# Side-chain substitutions in a nanobody against a cystatin domain

The target was a cystatin domain-containing protein from an unclassified Novosphingobium.

Target sequence: MRKVIMAIGLALAPPLTAQSVVGGWSEVPGPALASEVGPAARYAVAHLPKPHGKLKTIVGAERQVVAGMNYRMLLVLSDGKRWRVQVWKKLDGTMQLTHFKRVK

Starting nanobody, numbered sequentially rather than by an antibody scheme: QVKLQESGGGLVQPGGSLRLSCASSVPRSSLYYMGWYRQAPGKQRELVAGIDNRGATHYADSVKGRFTISRDDAKNTVFLQMNSLTTEDTAVYYCNALVRRSGDWYDYWGQGTQVTVSS

Predicted starting complex, target first:
Amino acid sequence: MRKVIMAIGLALAPPLTAQSVVGGWSEVPGPALASEVGPAARYAVAHLPKPHGKLKTIVGAERQVVAGMNYRMLLVLSDGKRWRVQVWKKLDGTMQLTHFKRVK
Amino acid sequence: QVKLQESGGGLVQPGGSLRLSCASSVPRSSLYYMGWYRQAPGKQRELVAGIDNRGATHYADSVKGRFTISRDDAKNTVFLQMNSLTTEDTAVYYCNALVRRSGDWYDYWGQGTQVTVSS
């Protein structure tokens, strides 16, 4: 299985930590997946090539500070298909599906 | 090396029950999702049931109410209780694990166990 790597756009303000690495990915904690990543996961599924199943679970996700936030995640859909997706949540709150690949 | 070992398959009459087990060598902290899939001859592999890291479960419509997925974290083992079996349930059943290690995602499959429902 290949790691998904995304070229980073404009650098963003880092969190309060000393880490200001553009392109760094950090894991979204499991308890935060539904609340933080849920909207991006639903956006991604709504924009996948049809036909596809409904979102059943967000297996895990990572976030990366950019101009906004990038989320990359592994999803299981109701038809049993698994997808790697990446969504850019822009500063204005709108989203863009920037990468998707079905896991075989 | 990750190993998934299925057991519990066999021959059973319609209306009968079987319990499948899948033991995993993956450290529990890396194990984010386990699922059961099945493949009948000439068909694509299809989802049967899954359980995520927090214990939430989901099922294919064809097995809801008849099959139950569960997990024993102490033994790092997932079970599939299959009740009210019909000939349509005849397939090889595969255990699947989605694992996060060193910042990457990995997809592991067992070798499969045959379930045959026949009078």

All structures and binding outcomes here were predicted by computer, and none was measured.

## 1. Tyr33Phe

Binder Tyr33, in CDR1, lay against target Thr57, Val59 and Val76. Where Tyr33Phe was made, predicted affinity fell steeply, and the starting design remained the incumbent. The mutant could not be placed reliably on the target. Only a hydroxyl had been removed, and since it had no evident hydrogen bond to the target, the contacts did not explain the loss.

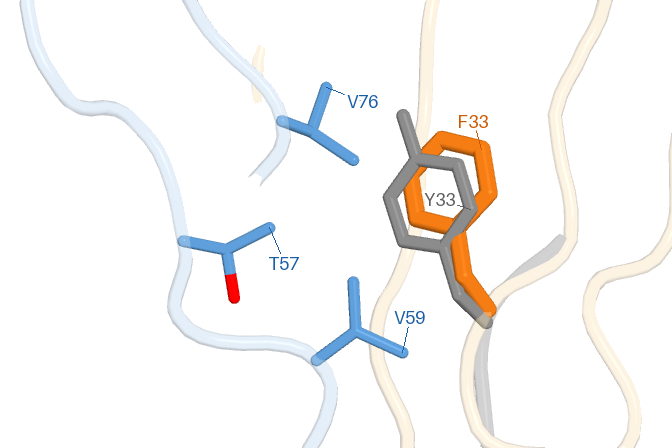
Tyr33Phe overlaid on the earlier pose, with the old side chain gray, the new one orange, and target Thr57, Val59 and Val76 blue. In every panel, a dashed line is a polar contact in that particular model; the text follows the consensus of the predictions, so the two can differ.

## 2. Arg54Tyr + Leu98Trp

In the binder's CDR2, Arg54 hydrogen-bonded to the backbone of target Gly30, while Leu98 in CDR3 rested on target Val59 and Leu74. The pair seemed to diminish modelled affinity greatly and was dropped.

Tyr54 kept the backbone bond and leaned on target Gly30 and Pro31. Trp98 added contacts with target Arg82 and Val103, but binder Asn96 lost its hydrogen bond to Arg82. The bulky indole may have disturbed that arginine, although neither substitution was isolated.

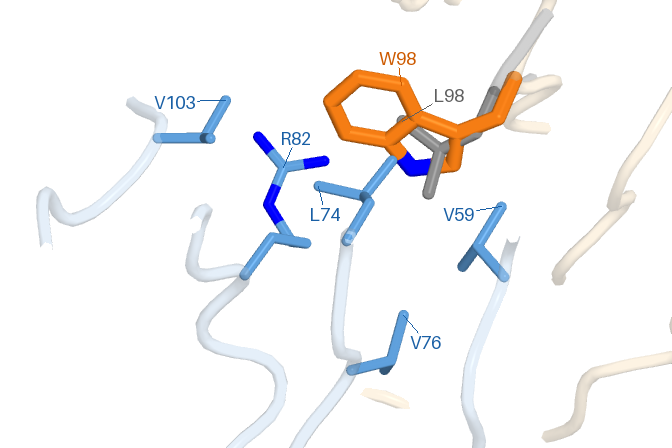
Leu98Trp with target Val59, Leu74, Val76, Arg82 and Val103.

## 3. Tyr106Asp

Binder Tyr106, in CDR3, had no consistent contact with the target. According to the prediction, Tyr106Asp made the binder much worse at holding the target, so the incumbent stood. No dependable pose emerged. Interface contacts offered no explanation, though the ring may have supported the loop's shape.

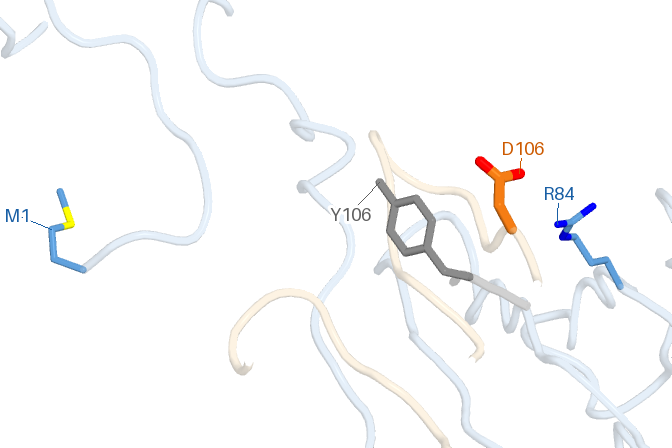
Tyr106Asp with target Met1 and Arg84.

## 4. Tyr32Met

Tyr32, in the binder's CDR1, hydrogen-bonded to target Glu27 and packed against target Val59. With Tyr32Met, the binder was expected to bind the target less readily, and Tyr32 stayed. Methionine only grazed Val59. Its side chain could not donate a hydrogen bond to Glu27, a likely reason for the decline.

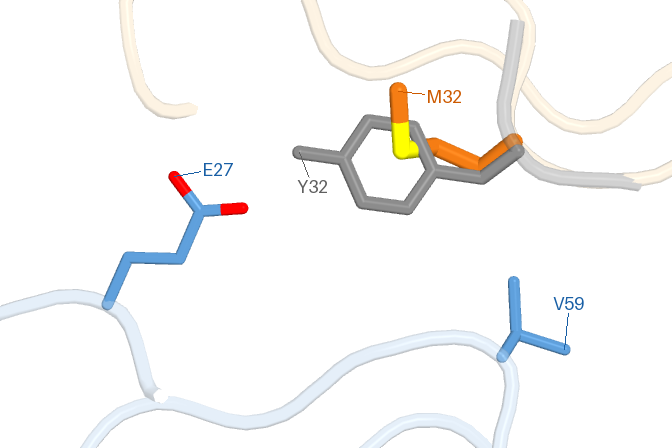
Tyr32Met with target Glu27 and Val59.

## 5. Tyr32Asn

This mutant replaced the same binder tyrosine, which spanned target Glu27 and Val59. Where Tyr32Asn was made, computed affinity slipped, and the incumbent was kept. Asparagine barely reached Val59 and made no bond to Glu27. Its amide could donate hydrogen bonds but was probably held on too short a side chain.

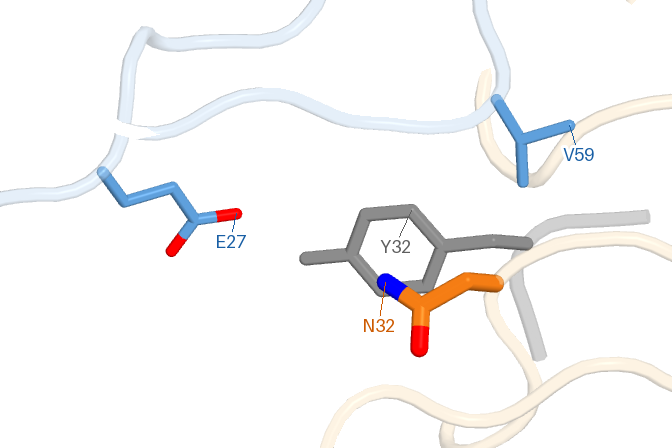
Tyr32Asn with target Glu27 and Val59.

## 6. Tyr32Asp + Asp107Val

Binder Tyr32, the partner of target Glu27 and Val59, was changed along with CDR3 Asp107, which formed a salt bridge with target Arg82. Together they seemed to diminish predicted affinity severely, and neither was retained. The pose became uncertain. Placing an acid near Glu27 and removing the countercharge to Arg82 could each have contributed.

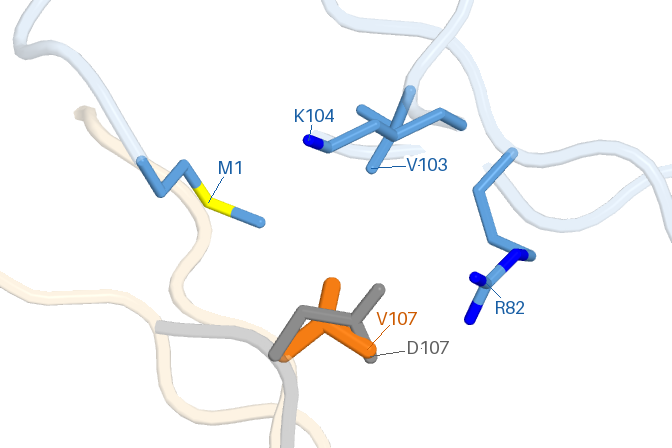
Asp107Val overlaid on the earlier pose, with target Arg82, Val103 and Lys104.

## 7. Leu98Phe

Binder Leu98 sat on the hydrophobic side chains of target Val59 and Leu74. According to the prediction, Leu98Phe made the binder better at holding the target, and this mutant became the incumbent.

Phe98 kept both contacts and extended to target Arg82 and Val103. Elsewhere, binder Tyr32 now packed against target Glu27, while binder Arg45 came near the like charge of Arg82. The flat ring probably covered the patch more fully than leucine. Trp98 had reached the same residues in mutant 2, so either its extra bulk or the accompanying Arg54Tyr may have been costly there.

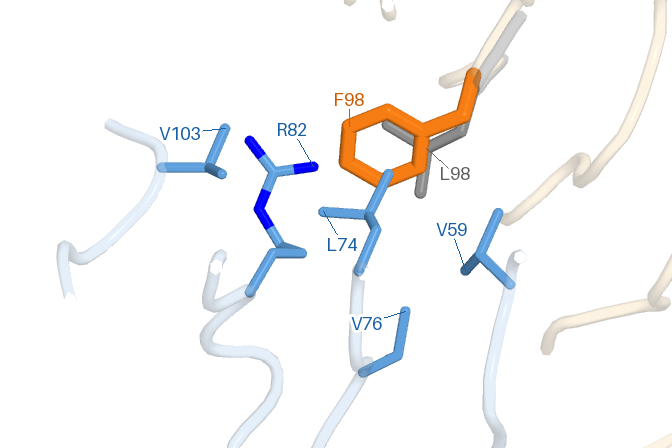
Leu98Phe with target Val59, Leu74, Val76, Arg82 and Val103.

## 8. Asp52Leu

Asp52, in the binder's CDR2, only brushed target Thr57. Carrying Asp52Leu, the binder was predicted to bind the target far less readily, and the Phe98 incumbent remained. No convincing complex was obtained. So light a contact did not account for this, but the aspartate may have helped organize its own loop.

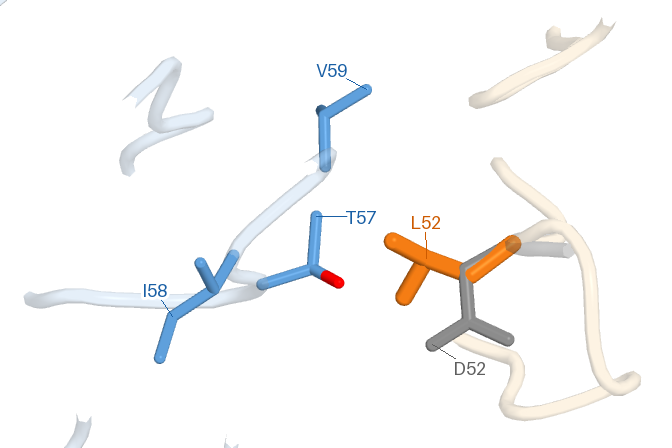
Asp52Leu overlaid on the earlier pose, with target Thr57, Ile58 and Val59.

## 9. Tyr32Glu

In the incumbent, binder Tyr32 both hydrogen-bonded to target Glu27 and packed against it. Where Tyr32Glu was made, modelled affinity dropped sharply, and the substitution was discarded. The mutant had no well-defined pose. A donor had been replaced by a carboxylate facing another carboxylate, so repulsion was the likely cause, consistent with Asp32 in mutant 6.

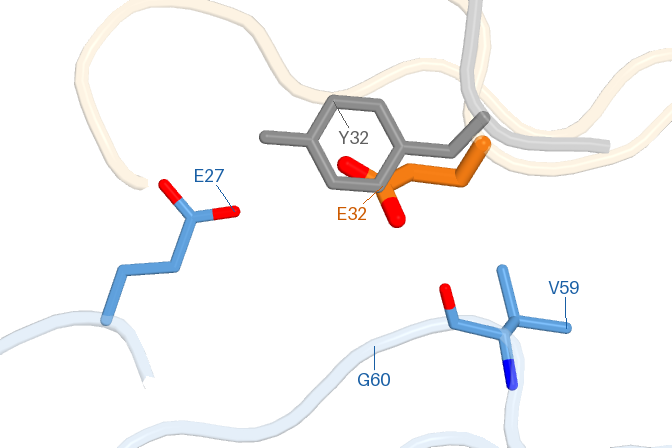
Tyr32Glu overlaid on the earlier pose, with target Glu27, Val59 and Gly60.

## 10. His58Glu

Binder His58, in CDR2, lay against target Lys56 and Thr57. His58Glu seemed to diminish computed affinity greatly, so histidine stayed. The binder's position could no longer be predicted with confidence. Glutamate might in principle have paired with Lys56, but the ring's packing perhaps mattered more than a complementary charge.

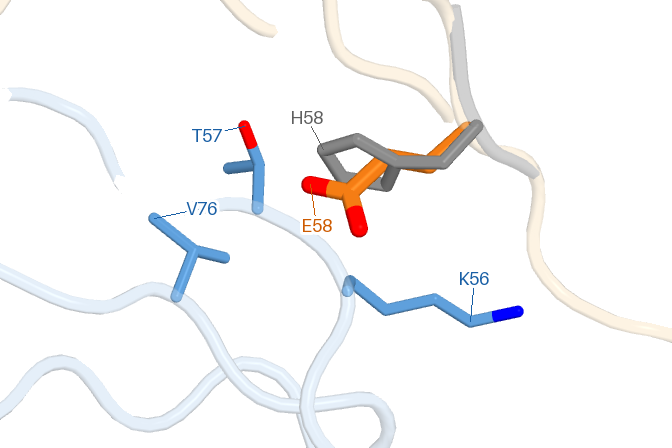
His58Glu overlaid on the earlier pose, with target Lys56, Thr57 and Val76.

## 11. Phe98Val + Asp107Trp

Binder Phe98 covered target Val59, Leu74, Arg82 and Val103, and binder Asp107 paired with Arg82. According to the prediction, the two substitutions made the binder much worse at holding the target, and both were dropped. No reliable pose was found. Valine probably left the patch underfilled, and tryptophan could not form the salt bridge, but their effects were inseparable.

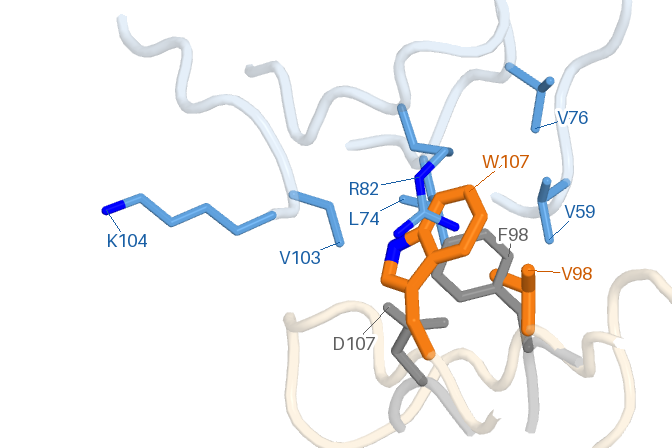
Phe98Val + Asp107Trp overlaid on the earlier pose, with target Val59, Leu74, Arg82 and Val103.

## 12. Phe98Lys + Arg100Asn

Binder Phe98, on the patch around target Val59 and Leu74, was replaced together with CDR3 Arg100, which packed against and formed salt bridges with target Glu27 and Glu62. The resulting binder was expected to bind the target far less readily, leaving the incumbent in place.

Its placement was again uncertain. Lysine would have brought a positive charge onto hydrophobic surface beside target Arg82, while asparagine gave up the salt bridges. Either could have been enough.

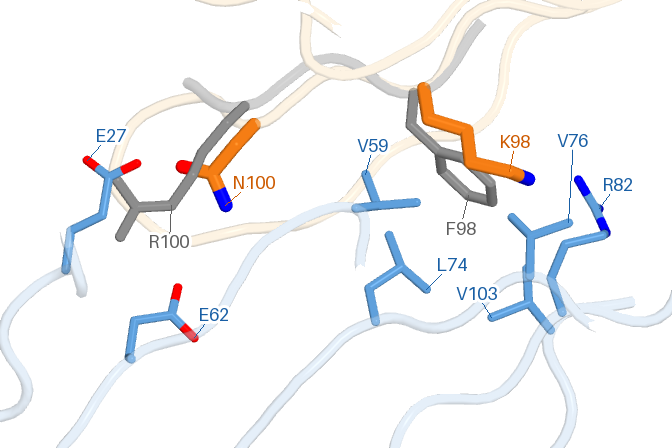
Phe98Lys + Arg100Asn overlaid on the earlier pose, with target Glu27, Val59, Glu62, Leu74 and Arg82.

## 13. Phe98Ile + Gly103Glu

Binder Phe98 lay across target Val59, Leu74, Arg82 and Val103, whereas binder Gly103, also in CDR3, just skimmed target Glu62. Where both were substituted, predicted affinity plunged, and neither change was kept. The complex could not be modelled convincingly. Branched isoleucine may have fitted poorly, or the new glutamate may have repelled Glu62 or restricted a flexible turn.

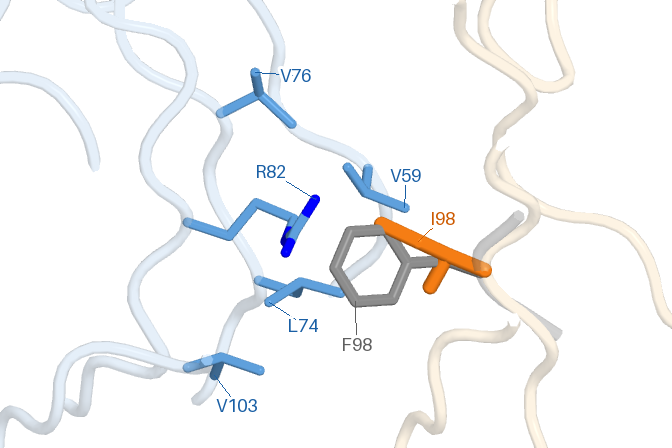
Phe98Ile with target Val59, Leu74, Val76, Arg82 and Val103.

## 14. Tyr33Trp

Binder Tyr33 still rested on target Thr57, Val59 and Val76. Tyr33Trp seemed to diminish modelled affinity severely, and the incumbent held. No trustworthy pose remained. Since phenylalanine had also fared badly, aromatic character alone appeared insufficient, and the site may have needed both tyrosine's size and its hydroxyl.

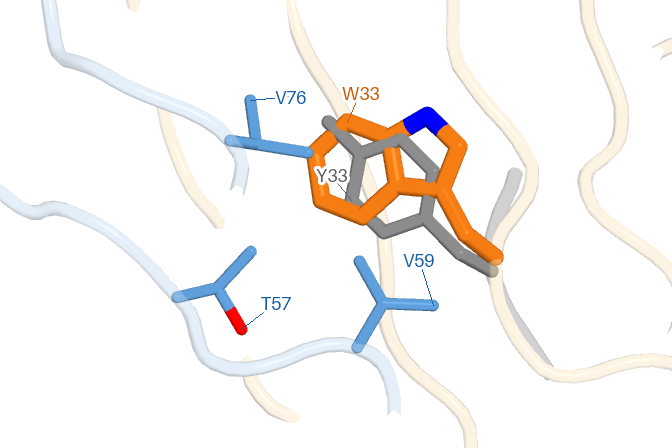
Tyr33Trp with target Thr57, Val59 and Val76.

## 15. Asp52Asn

Binder Asp52 made only glancing contact with target Thr57. According to the prediction, Asp52Asn made the binder worse at holding the target, so aspartate was retained.

Asn52 touched Thr57 just as lightly. Farther away, binder Asp104 gained a salt bridge with target Arg84, binder Asp107 met target Val103, and binder Arg45 moved away from target Arg82, but binder Trp105 lost contact with target Val59. These mixed shifts gave no clear explanation. As in mutant 8, the lost charge may have mattered within CDR2, where Arg54 lay nearby.

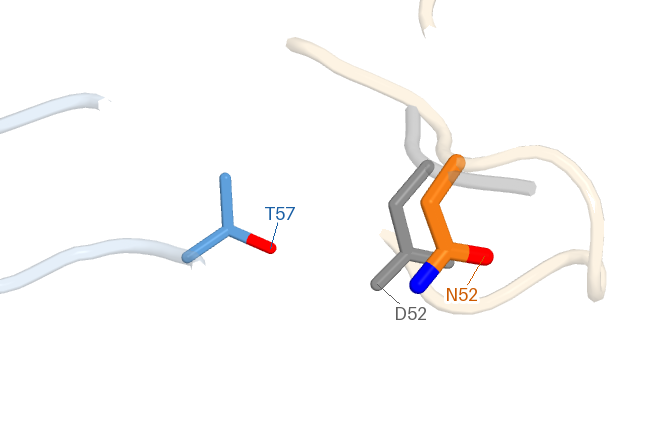
Asp52Asn with target Thr57.

## 16. Tyr32Arg

Binder Tyr32 leaned on target Glu27 and hydrogen-bonded to it. With Tyr32Arg, the binder was predicted to bind the target more readily, and this mutant, which retained Phe98, became the incumbent.

Arg32 formed a salt bridge with Glu27. This suggested one reading of the whole series: a long, positive donor suited the glutamate best, tyrosine served as a neutral donor, methionine and asparagine missed the bond, and acids were repelled.

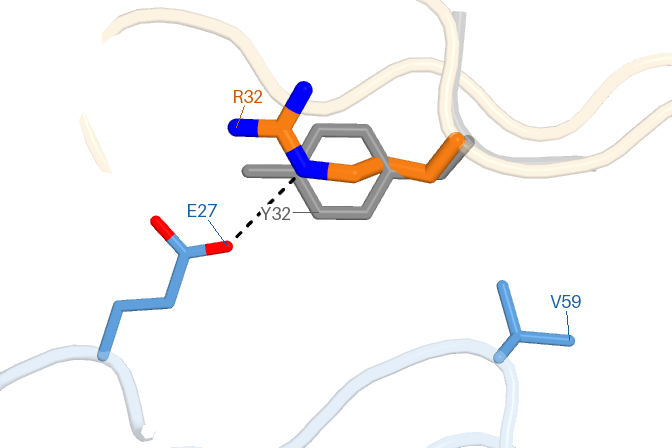
Tyr32Arg with target Glu27 and Val59.

## 17. Asp52Leu + Arg54Phe

Binder Asp52 scarcely touched target Thr57, and binder Arg54 by now packed against Gly30 and Pro31 in a target helix. The pair seemed to enhance predicted affinity, and both substitutions were carried forward.

Leu52 reached target Val59, while Phe54 lay on Gly30 and Pro31. In the binder's framework, Leu47 gained contact with target Val76 and Asp61 formed a salt bridge with target Lys56. Meanwhile, binder Tyr37 lost its hydrogen bond to the backbone of target Gly80, and binder His58 left Lys56.

Asp52Leu alone had fared very poorly in mutant 8, so its effect appeared to depend on context. Perhaps replacing both charged residues gave a continuous hydrophobic face without leaving Arg54 unpaired. However, Arg32 was also new since that mutant, and Arg54Phe was never tried alone.

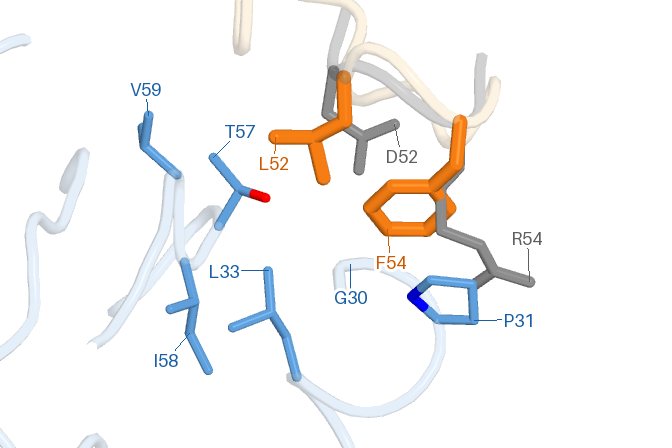
Asp52Leu + Arg54Phe with target Gly30, Pro31, Leu33, Thr57 and Val59.

## What the predictions favored

The best design carried Tyr32Arg + Asp52Leu + Arg54Phe + Leu98Phe. It had a confidently modelled interface and was predicted to bind far better than the starting nanobody.

Final sequence: QVKLQESGGGLVQPGGSLRLSCASSVPRSSLRYMGWYRQAPGKQRELVAGILNFGATHYADSVKGRFTISRDDAKNTVFLQMNSLTTEDTAVYYCNAFVRRSGDWYDYWGQGTQVTVSS

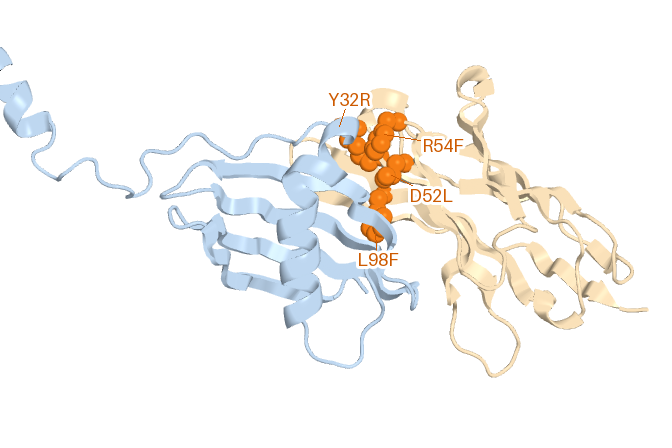
The whole final complex, with the target pale blue, the binder pale orange and side chains that differ from the start as orange spheres.

The predictions favored hydrophobic cover for the target's strand residues Val59, Leu74 and Val76, supplied by binder Tyr33, Leu47, Leu52, Phe98 and Trp105. Position 33 did best with tyrosine and position 98 with phenylalanine. Leu52 was favored only in combination with Phe54, which covered target Gly30 and Pro31, and with Arg32 already present.

Around this center, they favored complementary charges: binder Arg32 facing target Glu27, binder Arg100 facing Glu27 and Glu62, binder Asp107 facing target Arg82, and binder Asp61 facing target Lys56. Of these, only Arg32 was supported by a single substitution.

They disfavored acids at binder positions 32, 58 and 106, side chains at 32 unable to bond to Glu27, other aromatics at 33, and removing Asp52 on its own. Replacements for Phe98, Arg100, Gly103 and Asp107 also looked best avoided, although these had been tried only in pairs.